# Side-chain changes in a minibinder directed at HigB

A tryptophan on a β-strand of the mRNA interferase HigB from Cytophagales is the most distinctive feature of the site examined here. Together with a tyrosine and several aliphatic residues, it offers a nonpolar surface, while arginines and lysines supply positive charge. The binder is a helical minibinder of 73 residues. Nothing here rests on measurement: structures and outcomes alike are computed.

Target sequence: MNVISYATIREYYEAHATAKPYLIDWYKITRKAQWNSVQAIRQDFPKAEMVVDGKVVFNMKANDYRLVALVWFKAKRVYVLWIGTHAEYSKIEIKDL

Starting binder sequence: SAEAAKRRRGGLIKEVERTVAAGGTLPQVMEVMDEIMDTVYENLNPKQQEEQQVVAVQALKQAMKRMAEIAAQ

A model of the two together, with the target as the first chain:
Amino acid sequence: MNVISYATIREYYEAHATAKPYLIDWYKITRKAQWNSVQAIRQDFPKAEMVVDGKVVFNMKANDYRLVALVWFKAKRVYVLWIGTHAEYSKIEIKDL
Amino acid sequence: SAEAAKRRRGGLIKEVERTVAAGGTLPQVMEVMDEIMDTVYENLNPKQQEEQQVVAVQALKQAMKRMAEIAAQ
Repeated sequence: MNVISYATIREYYEAHATAKPYLIDWYKITRKAQWNSVQAIRQDFPKAEMVVDGKVVFNMKANDYRLVALVWFKAKRVYVLWIGTHAEYSKIEIKDL
Repeated sequence: SAEAAKRRRGGLIKEVERTVAAGGTLPQVMEVMDEIMDTVYENLNPKQQEEQQVVAVQALKQAMKRMAEIAAQ
């Protein structure tokens, strides 16, 4: 998958060093993946959650971090919309991302 | 160079906004973004490609927000 944008990931882990190895692992897996369905996503990330409007929530470091992406299967693109902690995630409206 | 970057950002944002204003769907917005990105991307260095990707995410977020506002009317 083509991940858009790595800059969003880098900016987060430069400010949150503990998240870095988990975001890099997520990026490496996703870059190599050939997802054409939600089922394919869940083979790589079993705890991934499909939410409104094609958005997918990825959980990292046993729920410490969440990444919200819009997955465009046709173009093999993953748009990184938001990264944060579990606590921050409970305060946002995903429909507003 | 700086002016070219400004035009690329403005062009992407403007075309996405036009698609939403015309009643375009999220798939249609993403097709417009794909077409614009493919047209200019091959002529960009890695830093410029990353800058354009950041703008694409911003444009996408604004489009989804605008679509949600329209749907709530």

In the starting model, binder helix 2 lays L26, P27, M30 and M33 across the patch formed by target L70, W72 and Y79. Its E31 pairs with target K74, and its D34 and D38 with target R77. Along helix 3, binder E50 meets target A7 and R10, binder Q53 and V57 rest on target I4, and binder L60, K61 and M64 between them cover target K55, L70, Y79 and L81.

Each trial mutates the incumbent, the best binder design at that point.

## 1. D38I

After D38I, the binder is predicted to hold the target about as tightly as the starting design does. The helix 2 aspartate forms a salt bridge with target R77, whereas isoleucine finds no lasting partner. Binder D34 exchanges its hydrogen bond to target W72 for packing, and binder M30 leaves target Y79. Since D34 also pairs with R77, it may cushion the loss of the second acid. The starting design remains the incumbent.

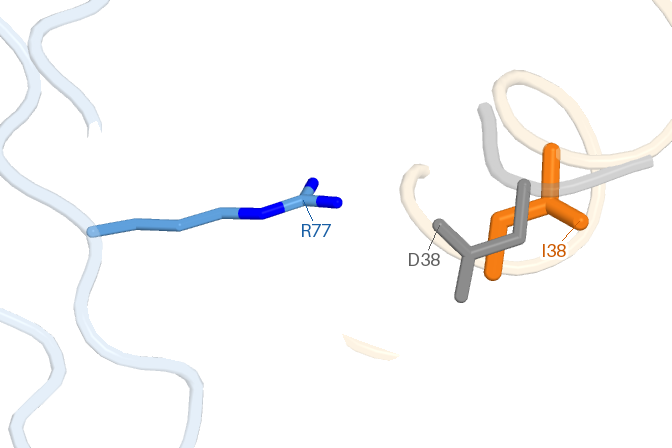
D38I beside target R77, with the old side chain in gray, the new one in orange and the target residue in blue. Dashes in these pictures mark polar contacts in a single prediction; some don't hold up in repeat predictions, and the text doesn't count them.

## 2. L60Y

As a variant of the incumbent, L60Y is a stronger predicted binder. The helix 3 leucine lies against target L70 and Y79; tyrosine keeps L70 and reaches L81 in place of Y79. Meanwhile binder L26 loses target L70, and binder M64 loses target K55 and L81. The broad ring may fit against the two leucines well enough to outweigh these losses in this background. L60Y is carried forward.

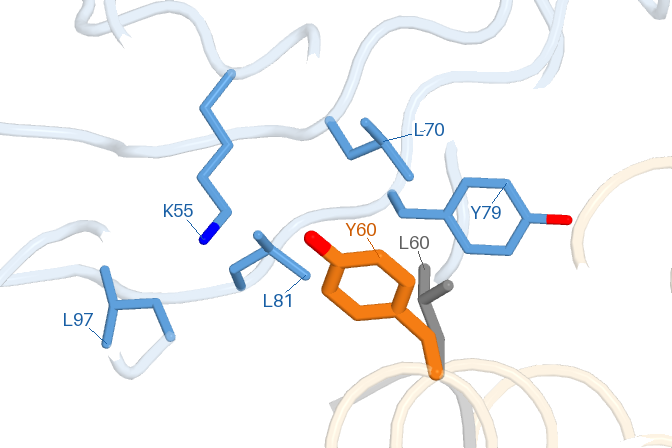
L60Y among target K55, L70, Y79, L81 and L97.

## 3. I36R/Q48E/Y60L

Engineered into the incumbent, I36R/Q48E/Y60L loosens predicted binding. Binder positions 36 in helix 2 and 48 in helix 3 have no persistent target contact before or after. The restored leucine moves from target L81 back to Y79, and helix 2 gains some packing, although its D34 loses the hydrogen bond to target W72. Removing the ring may contribute, but its effect cannot be separated from that of the two new charges. None of the mutations is kept.

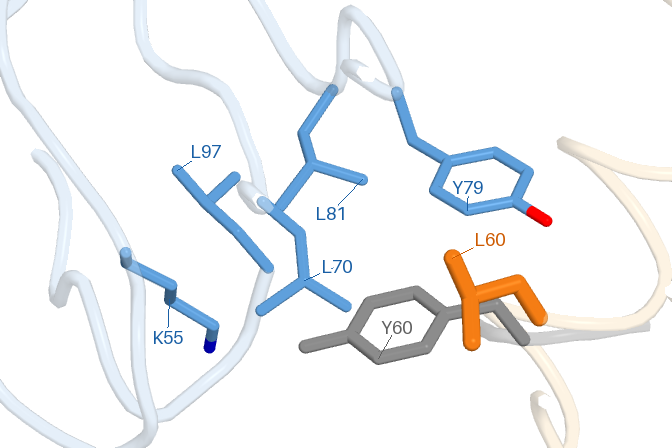
Y60L among target K55, L70, Y79, L81 and L97.

## 4. M33E

After M33E, the binder is expected to hold the target far more loosely than the incumbent does. The helix 2 methionine rests against target Y79, and with glutamate the binder cannot be placed reliably. A plausible reason is the cost of stripping water from a carboxylate to set it against an aromatic ring. Methionine stays.

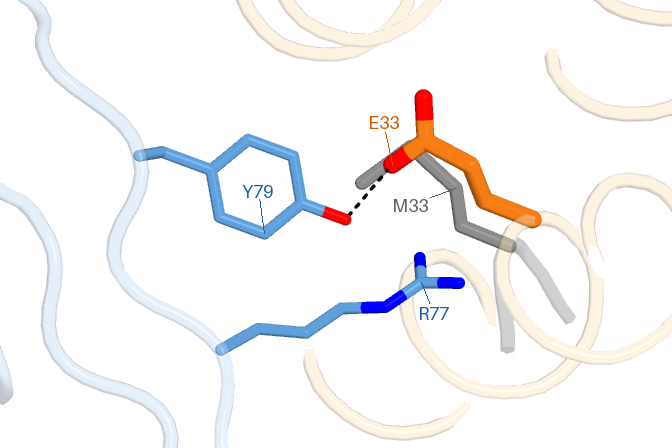
M33E with target R77 and Y79.

## 5. D38T

The D38T variant is a far weaker binder than the incumbent in the prediction. Threonine replaces the salt bridge to target R77 with a hydrogen bond. Lost charge alone is an inadequate explanation, because isoleucine is tolerated here in trial 1, albeit before L60Y. The contacts do not account for the size of the decline, and D38 is retained.

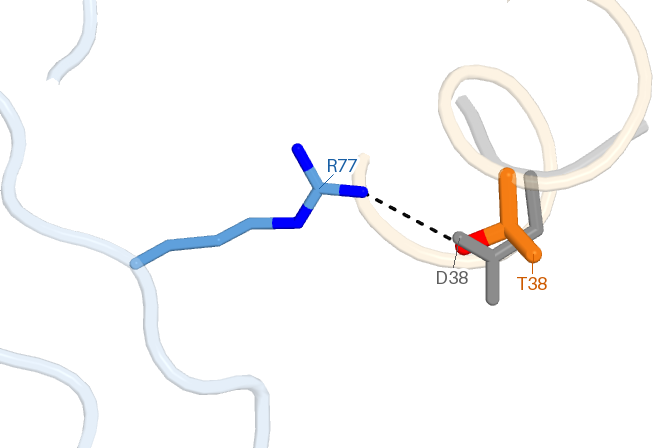
D38T beside target R77.

## 6. E50W

Introduced into the incumbent, E50W greatly loosens computed binding. The helix 3 glutamate lies against target A7 and forms a salt bridge with target R10; the tryptophan variant yields no dependable arrangement of the complex. A bulky, neutral indole cannot replace the ion pair and may be hard to accommodate beside this target helix. The mutation is discarded.

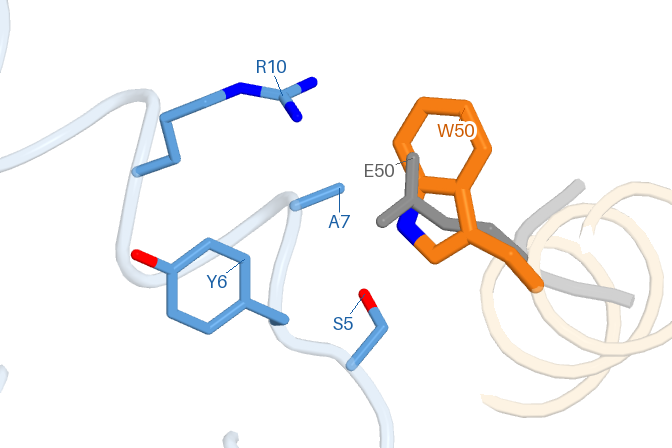
E50W with target S5, Y6, A7 and R10.

## 7. E31D/Q53I/K61F

After E31D/Q53I/K61F, the modelled hold on the target is far looser than the incumbent's. Beforehand, binder E31 pairs with target K74, binder Q53 sits against target I4 and S5, and binder K61 both packs against target L81 and hydrogen-bonds to its backbone. Afterwards the binding geometry is uncertain. Both helix 3 mutations remove polar groups, and phenylalanine cannot reproduce a lysine side chain's hydrogen bond, but this trial isolates no single cause. The incumbent stands.

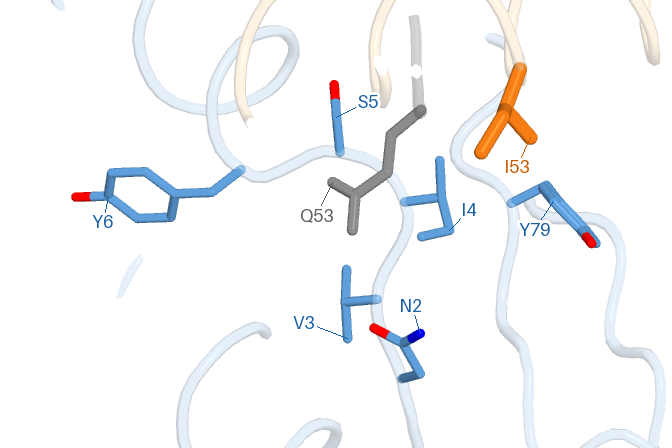
Q53I with target N2, I4, S5 and Y79 among the surrounding residues.

## 8. E31D

On its own, E31D makes a stronger predicted binder than the incumbent. The helix 2 salt bridge to target K74 persists with an acid shorter by one methylene group. Aspartate may give up less freedom in forming the pair, although the contacts themselves show no difference. This result points to Q53I, K61F or their combination with the other changes as the difficulty in trial 7. E31D joins L60Y in the incumbent.

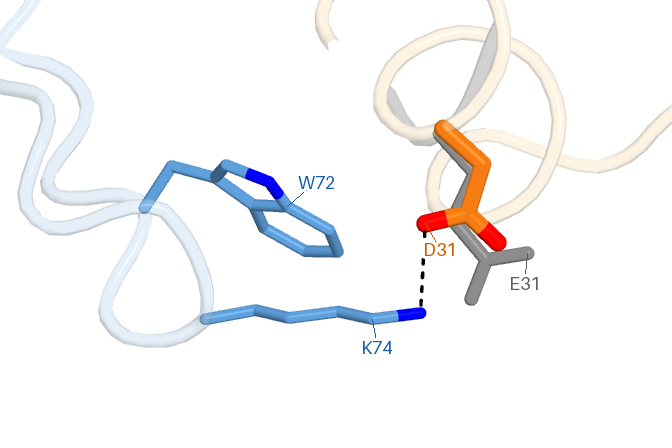
E31D beside target W72 and K74.

## 9. P27Y

Built into the incumbent, P27Y sharply weakens predicted binding. The helix 2 proline only grazes target W72, whereas tyrosine packs against it and hydrogen-bonds to target K74. These apparent gains do not explain the outcome. Proline may help to shape the beginning of the helix, or the large ring may fit only with strain. P27 is kept.

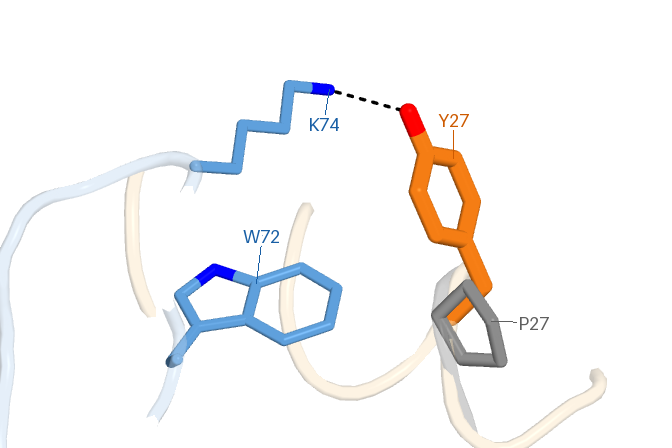
P27Y beside target W72 and K74.

## 10. M64L

After M64L, the binder is predicted to grip the target more loosely than the incumbent does. The helix 3 methionine makes only glancing contact with target D53 and L97. Leucine settles against L97, and binder Y60 gains packing and a backbone hydrogen bond with that same target residue. Added contacts again accompany a poorer result; perhaps the flexible, unbranched methionine adapts better to this surface. The mutation is dropped.

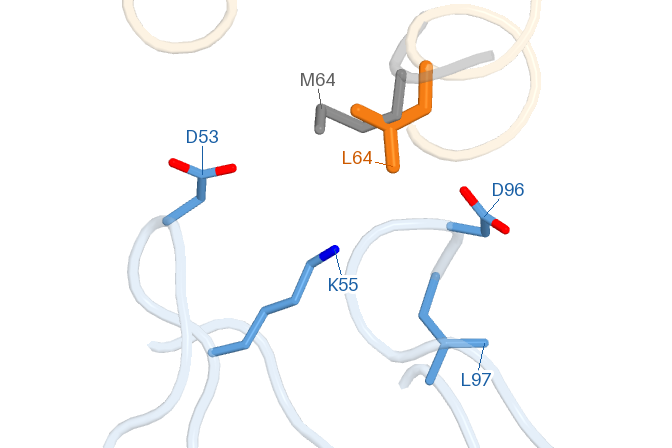
M64L with target D53, K55, D96 and L97.

## 11. V54A

As a variant of the incumbent, V54A is computed to be a much weaker binder. The helix 3 valine brushes target S5 and A7, and alanine maintains no contact. So small a change at the interface scarcely explains so large an effect, though valine might shield this region from water or support neighbouring binder side chains. V54 remains.

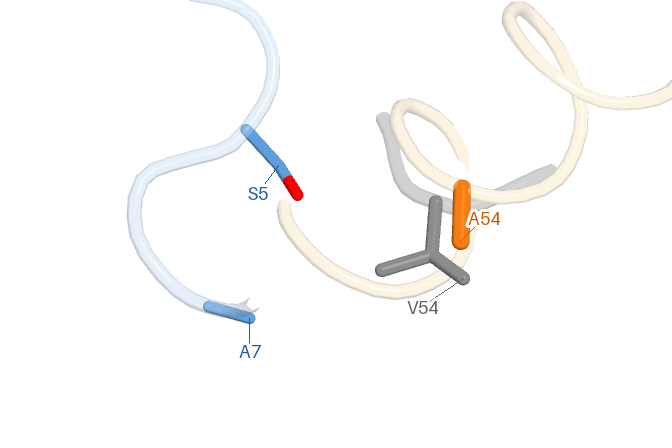
V54A beside target S5 and A7.

## 12. D31I

Placed in the incumbent, D31I greatly loosens modelled binding. The salt bridge to target K74 disappears, and isoleucine only skims target W72. New hydrogen bonds form from binder E50 and Y60 to the backbones of target A7 and L97, respectively, and from binder Q53 to target N2. The lost ion pair may contribute, but a poor fit specific to isoleucine is also possible, so the trial does not establish that charge is essential. Aspartate is retained.

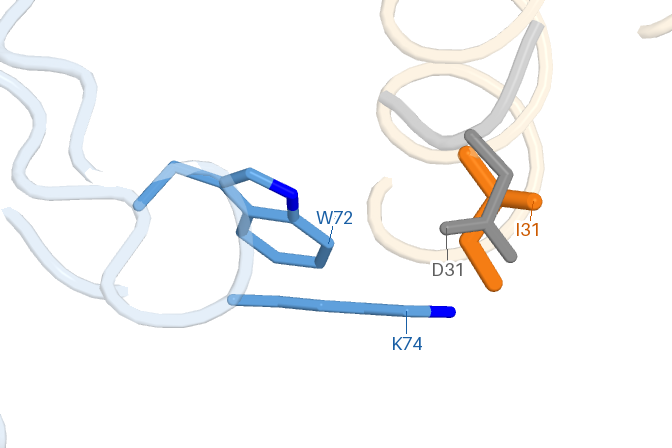
D31I beside target W72 and K74.

## 13. M37G/V54Y/V57Q

After M37G/V54Y/V57Q, the binder's expected hold is far looser than the incumbent's. Originally, binder M37 in helix 2 lightly contacts target I4 and R77, while in helix 3 V54 grazes target S5 and A7 and V57 rests on target I4. The variant has no trustworthy docked structure. Glycine could destabilize its helix, tyrosine could crowd the interface, and glutamine brings a polar amide to a nonpolar contact. Their separate effects are unknown, and all are discarded.

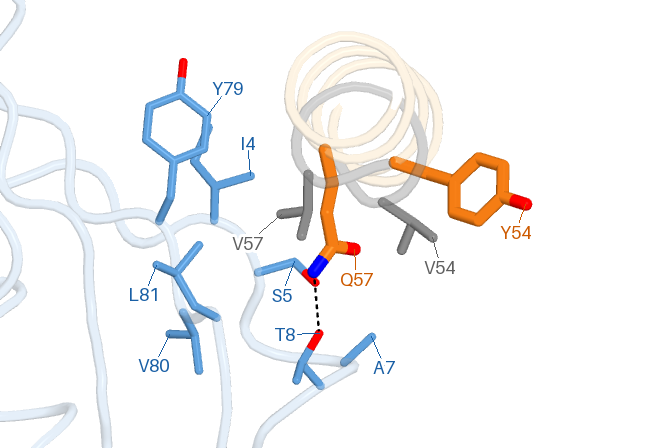
V57Q and V54Y with target residues including I4, S5, A7 and Y79.

## 14. Y60F

The Y60F variant is a weaker predicted binder than the incumbent. Phenylalanine keeps the packing against target L70 and L81, and binder L26 gains contact with target D53. Because only the hydroxyl is removed, that group seems useful when a ring occupies this position. Its hydrogen bond to the target L97 backbone in trials 10 and 12 suggests a role, although that bond is not a steady feature of the incumbent. Tyrosine stays.

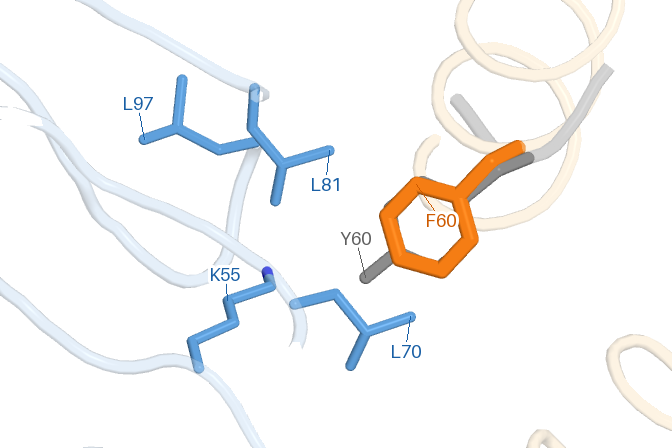
Y60F among target K55, L70, L81 and L97.

## 15. M33L/D34A/Y60V

Engineered together into the incumbent, M33L/D34A/Y60V severely weakens computed binding. Leucine at binder position 33 preserves packing against target Y79. Alanine at 34 gives up both the hydrogen bond to target W72 and the salt bridge to target R77, and valine at 60 contacts target Y79 instead of L70 and L81. Binder P27 and M64 gain packing against target W72 and K55, respectively. Losing the polar interactions of D34 is a plausible cause, but no variant tests it alone. The incumbent is unchanged.

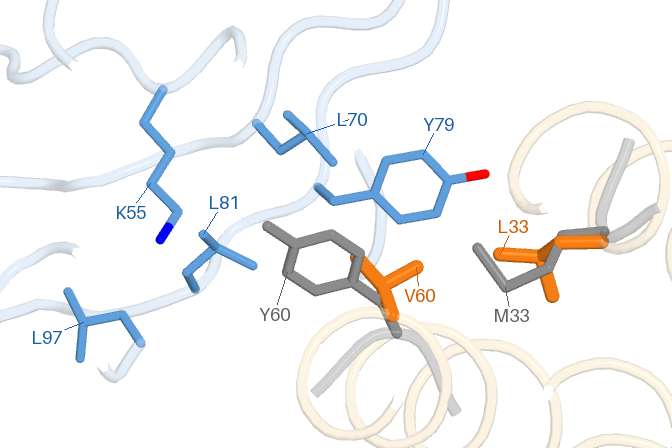
Y60V and M33L with target K55, L70, Y79, L81 and L97.

## 16. G11E

After G11E, the binder is predicted to hold the target more tightly than the incumbent does. Position 11 lies in helix 1, and neither residue there makes sustained contact with HigB. Elsewhere, binder L26 packs against target D53, and binder Y41 gains packing and a hydrogen bond with target N2. Glutamate favors helical structure more than glycine does, so the benefit may come indirectly from a steadier scaffold. G11E is carried forward with E31D and L60Y.

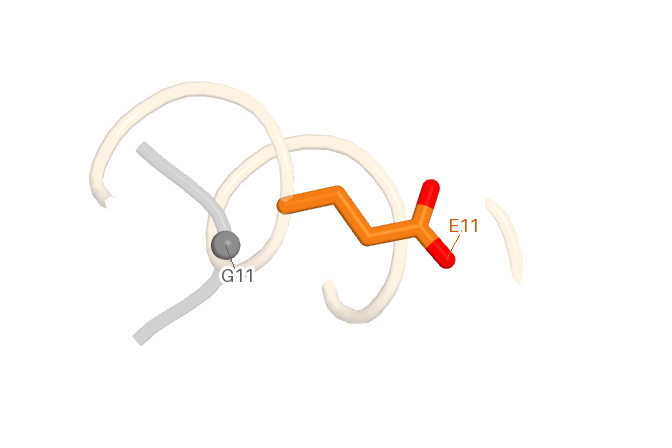
G11E, with no target residue near enough to be drawn.

## 17. M64L

As a variant of the incumbent that now carries G11E, M64L is a far weaker predicted binder. Both methionine and leucine pack against target L97, so the contacts offer no explanation. The direction agrees with trial 10, strengthening the inference that side-chain shape or flexibility matters here beyond hydrophobicity. Methionine is again retained.

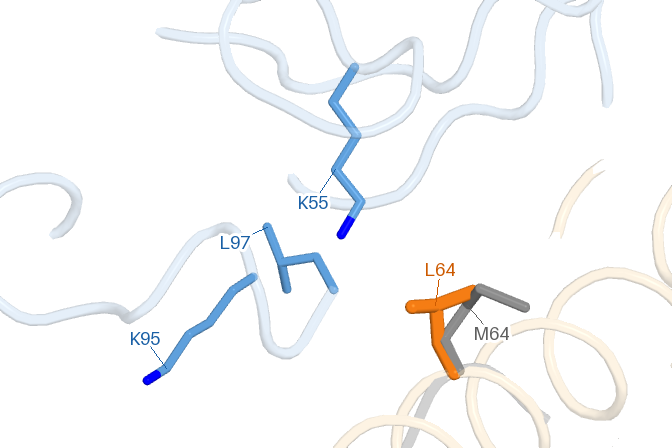
M64L with target K55, K95 and L97.

## 18. T19I/Q53E/Y60L

Introduced into the incumbent, T19I/Q53E/Y60L tightens predicted binding. Binder position 19 in helix 1 has no stable target contact with either side chain. Glutamate at 53 keeps the packing against target I4 and forms a hydrogen bond with target S5, a suitable partner for a carboxylate. Leucine at 60 keeps target L70 and returns from L81 to Y79, while binder M64 recovers target K55 and L81. Binder D34 adds a backbone hydrogen bond with target R77.

Y60L also occurs in trial 3, with different companions and the opposite outcome, so no one mutation can take the credit. Binder L60 and M64 may jointly cover the surface that tyrosine otherwise occupies. All three mutations are adopted.

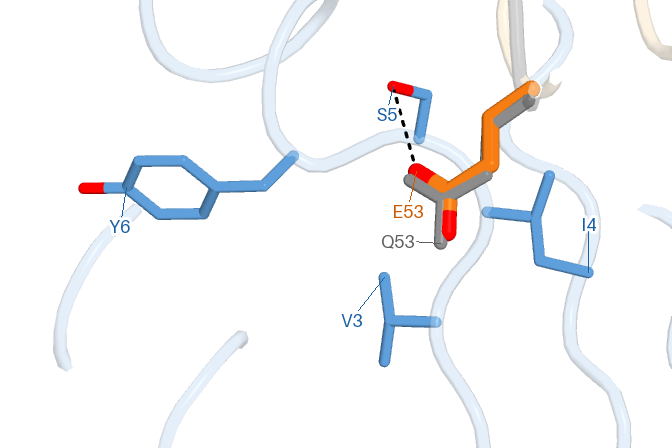
Q53E with target V3, I4, S5 and Y6.

## 19. D31V

After D31V, the binder is expected to hold the target about as tightly as the incumbent does. Valine loses the salt bridge to target K74 and makes only marginal contact with that lysine and target W72. The ion pair therefore appears dispensable in this background. The contrast with D31I could reflect valine's smaller size or the mutations acquired since, and the contacts do not distinguish these possibilities. D31 stays.

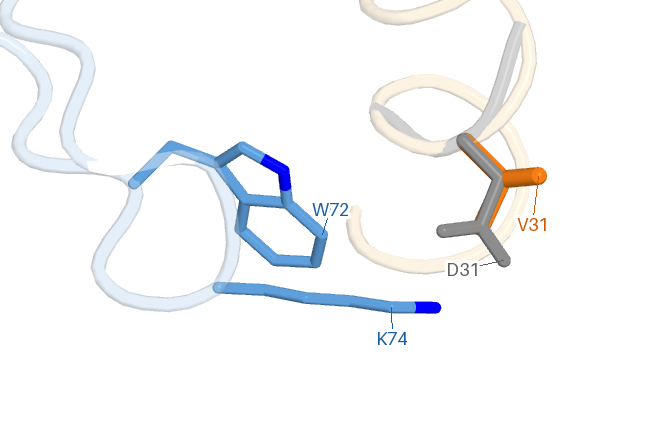
D31V beside target W72 and K74.

## The final design and the preferences of the site

The best design is that of trial 18, which differs from the start by G11E/T19I/E31D/Q53E, with position 60 back at leucine. Its predicted binding is far better than that of the starting design, and its interface is modelled with confidence.

Final binder sequence: SAEAAKRRRGELIKEVERIVAAGGTLPQVMDVMDEIMDTVYENLNPKQQEEQEVVAVQALKQAMKRMAEIAAQ

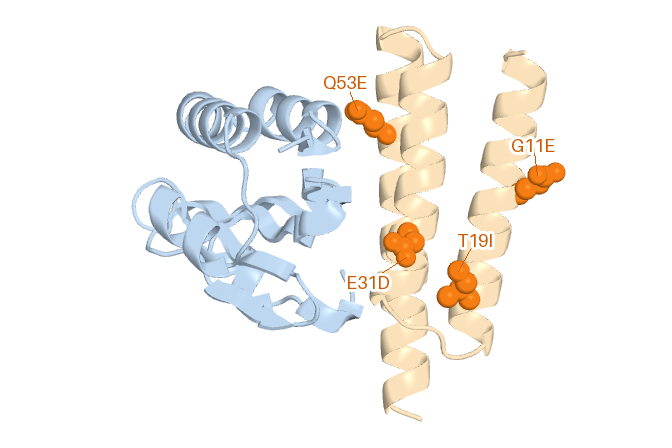
The final complex, with the target in pale blue, the binder in pale orange and the side chains that differ from the start as orange spheres.

The predictions favor a nonpolar centre against the HigB strands. Binder M30 covers target L70, W72 and Y79, binder M33 meets Y79, and binder M37 and V57 rest on target I4. Binder L60 and M64 share the surface formed by target K55, L70, Y79 and L81. Methionine is preferred to leucine at 64. Position 60 accepts leucine or tyrosine according to context, and tyrosine fares better than phenylalanine.

Around this centre, the predictions favor acidic and hydrogen-bonding side chains: binder D34 for target W72 and R77, E50 for target R10, E53 for target S5, Y41 for target N2 and K61 for the backbone of target L81. Aspartates at binder positions 31 and 38 suit target K74 and R77, although V31 and I38 are each tolerated in one background. Away from the interface, glutamate is favored over glycine at binder position 11.

The models argue against an acid at binder position 33, tryptophan at 50, tyrosine at 27, alanine at 54, isoleucine at 31 and threonine at 38. Hydrophobic replacements at 53 and 61, removal of the acid at 34 and a polar residue at 57 also warrant caution, though the evidence against them comes only from combined mutations.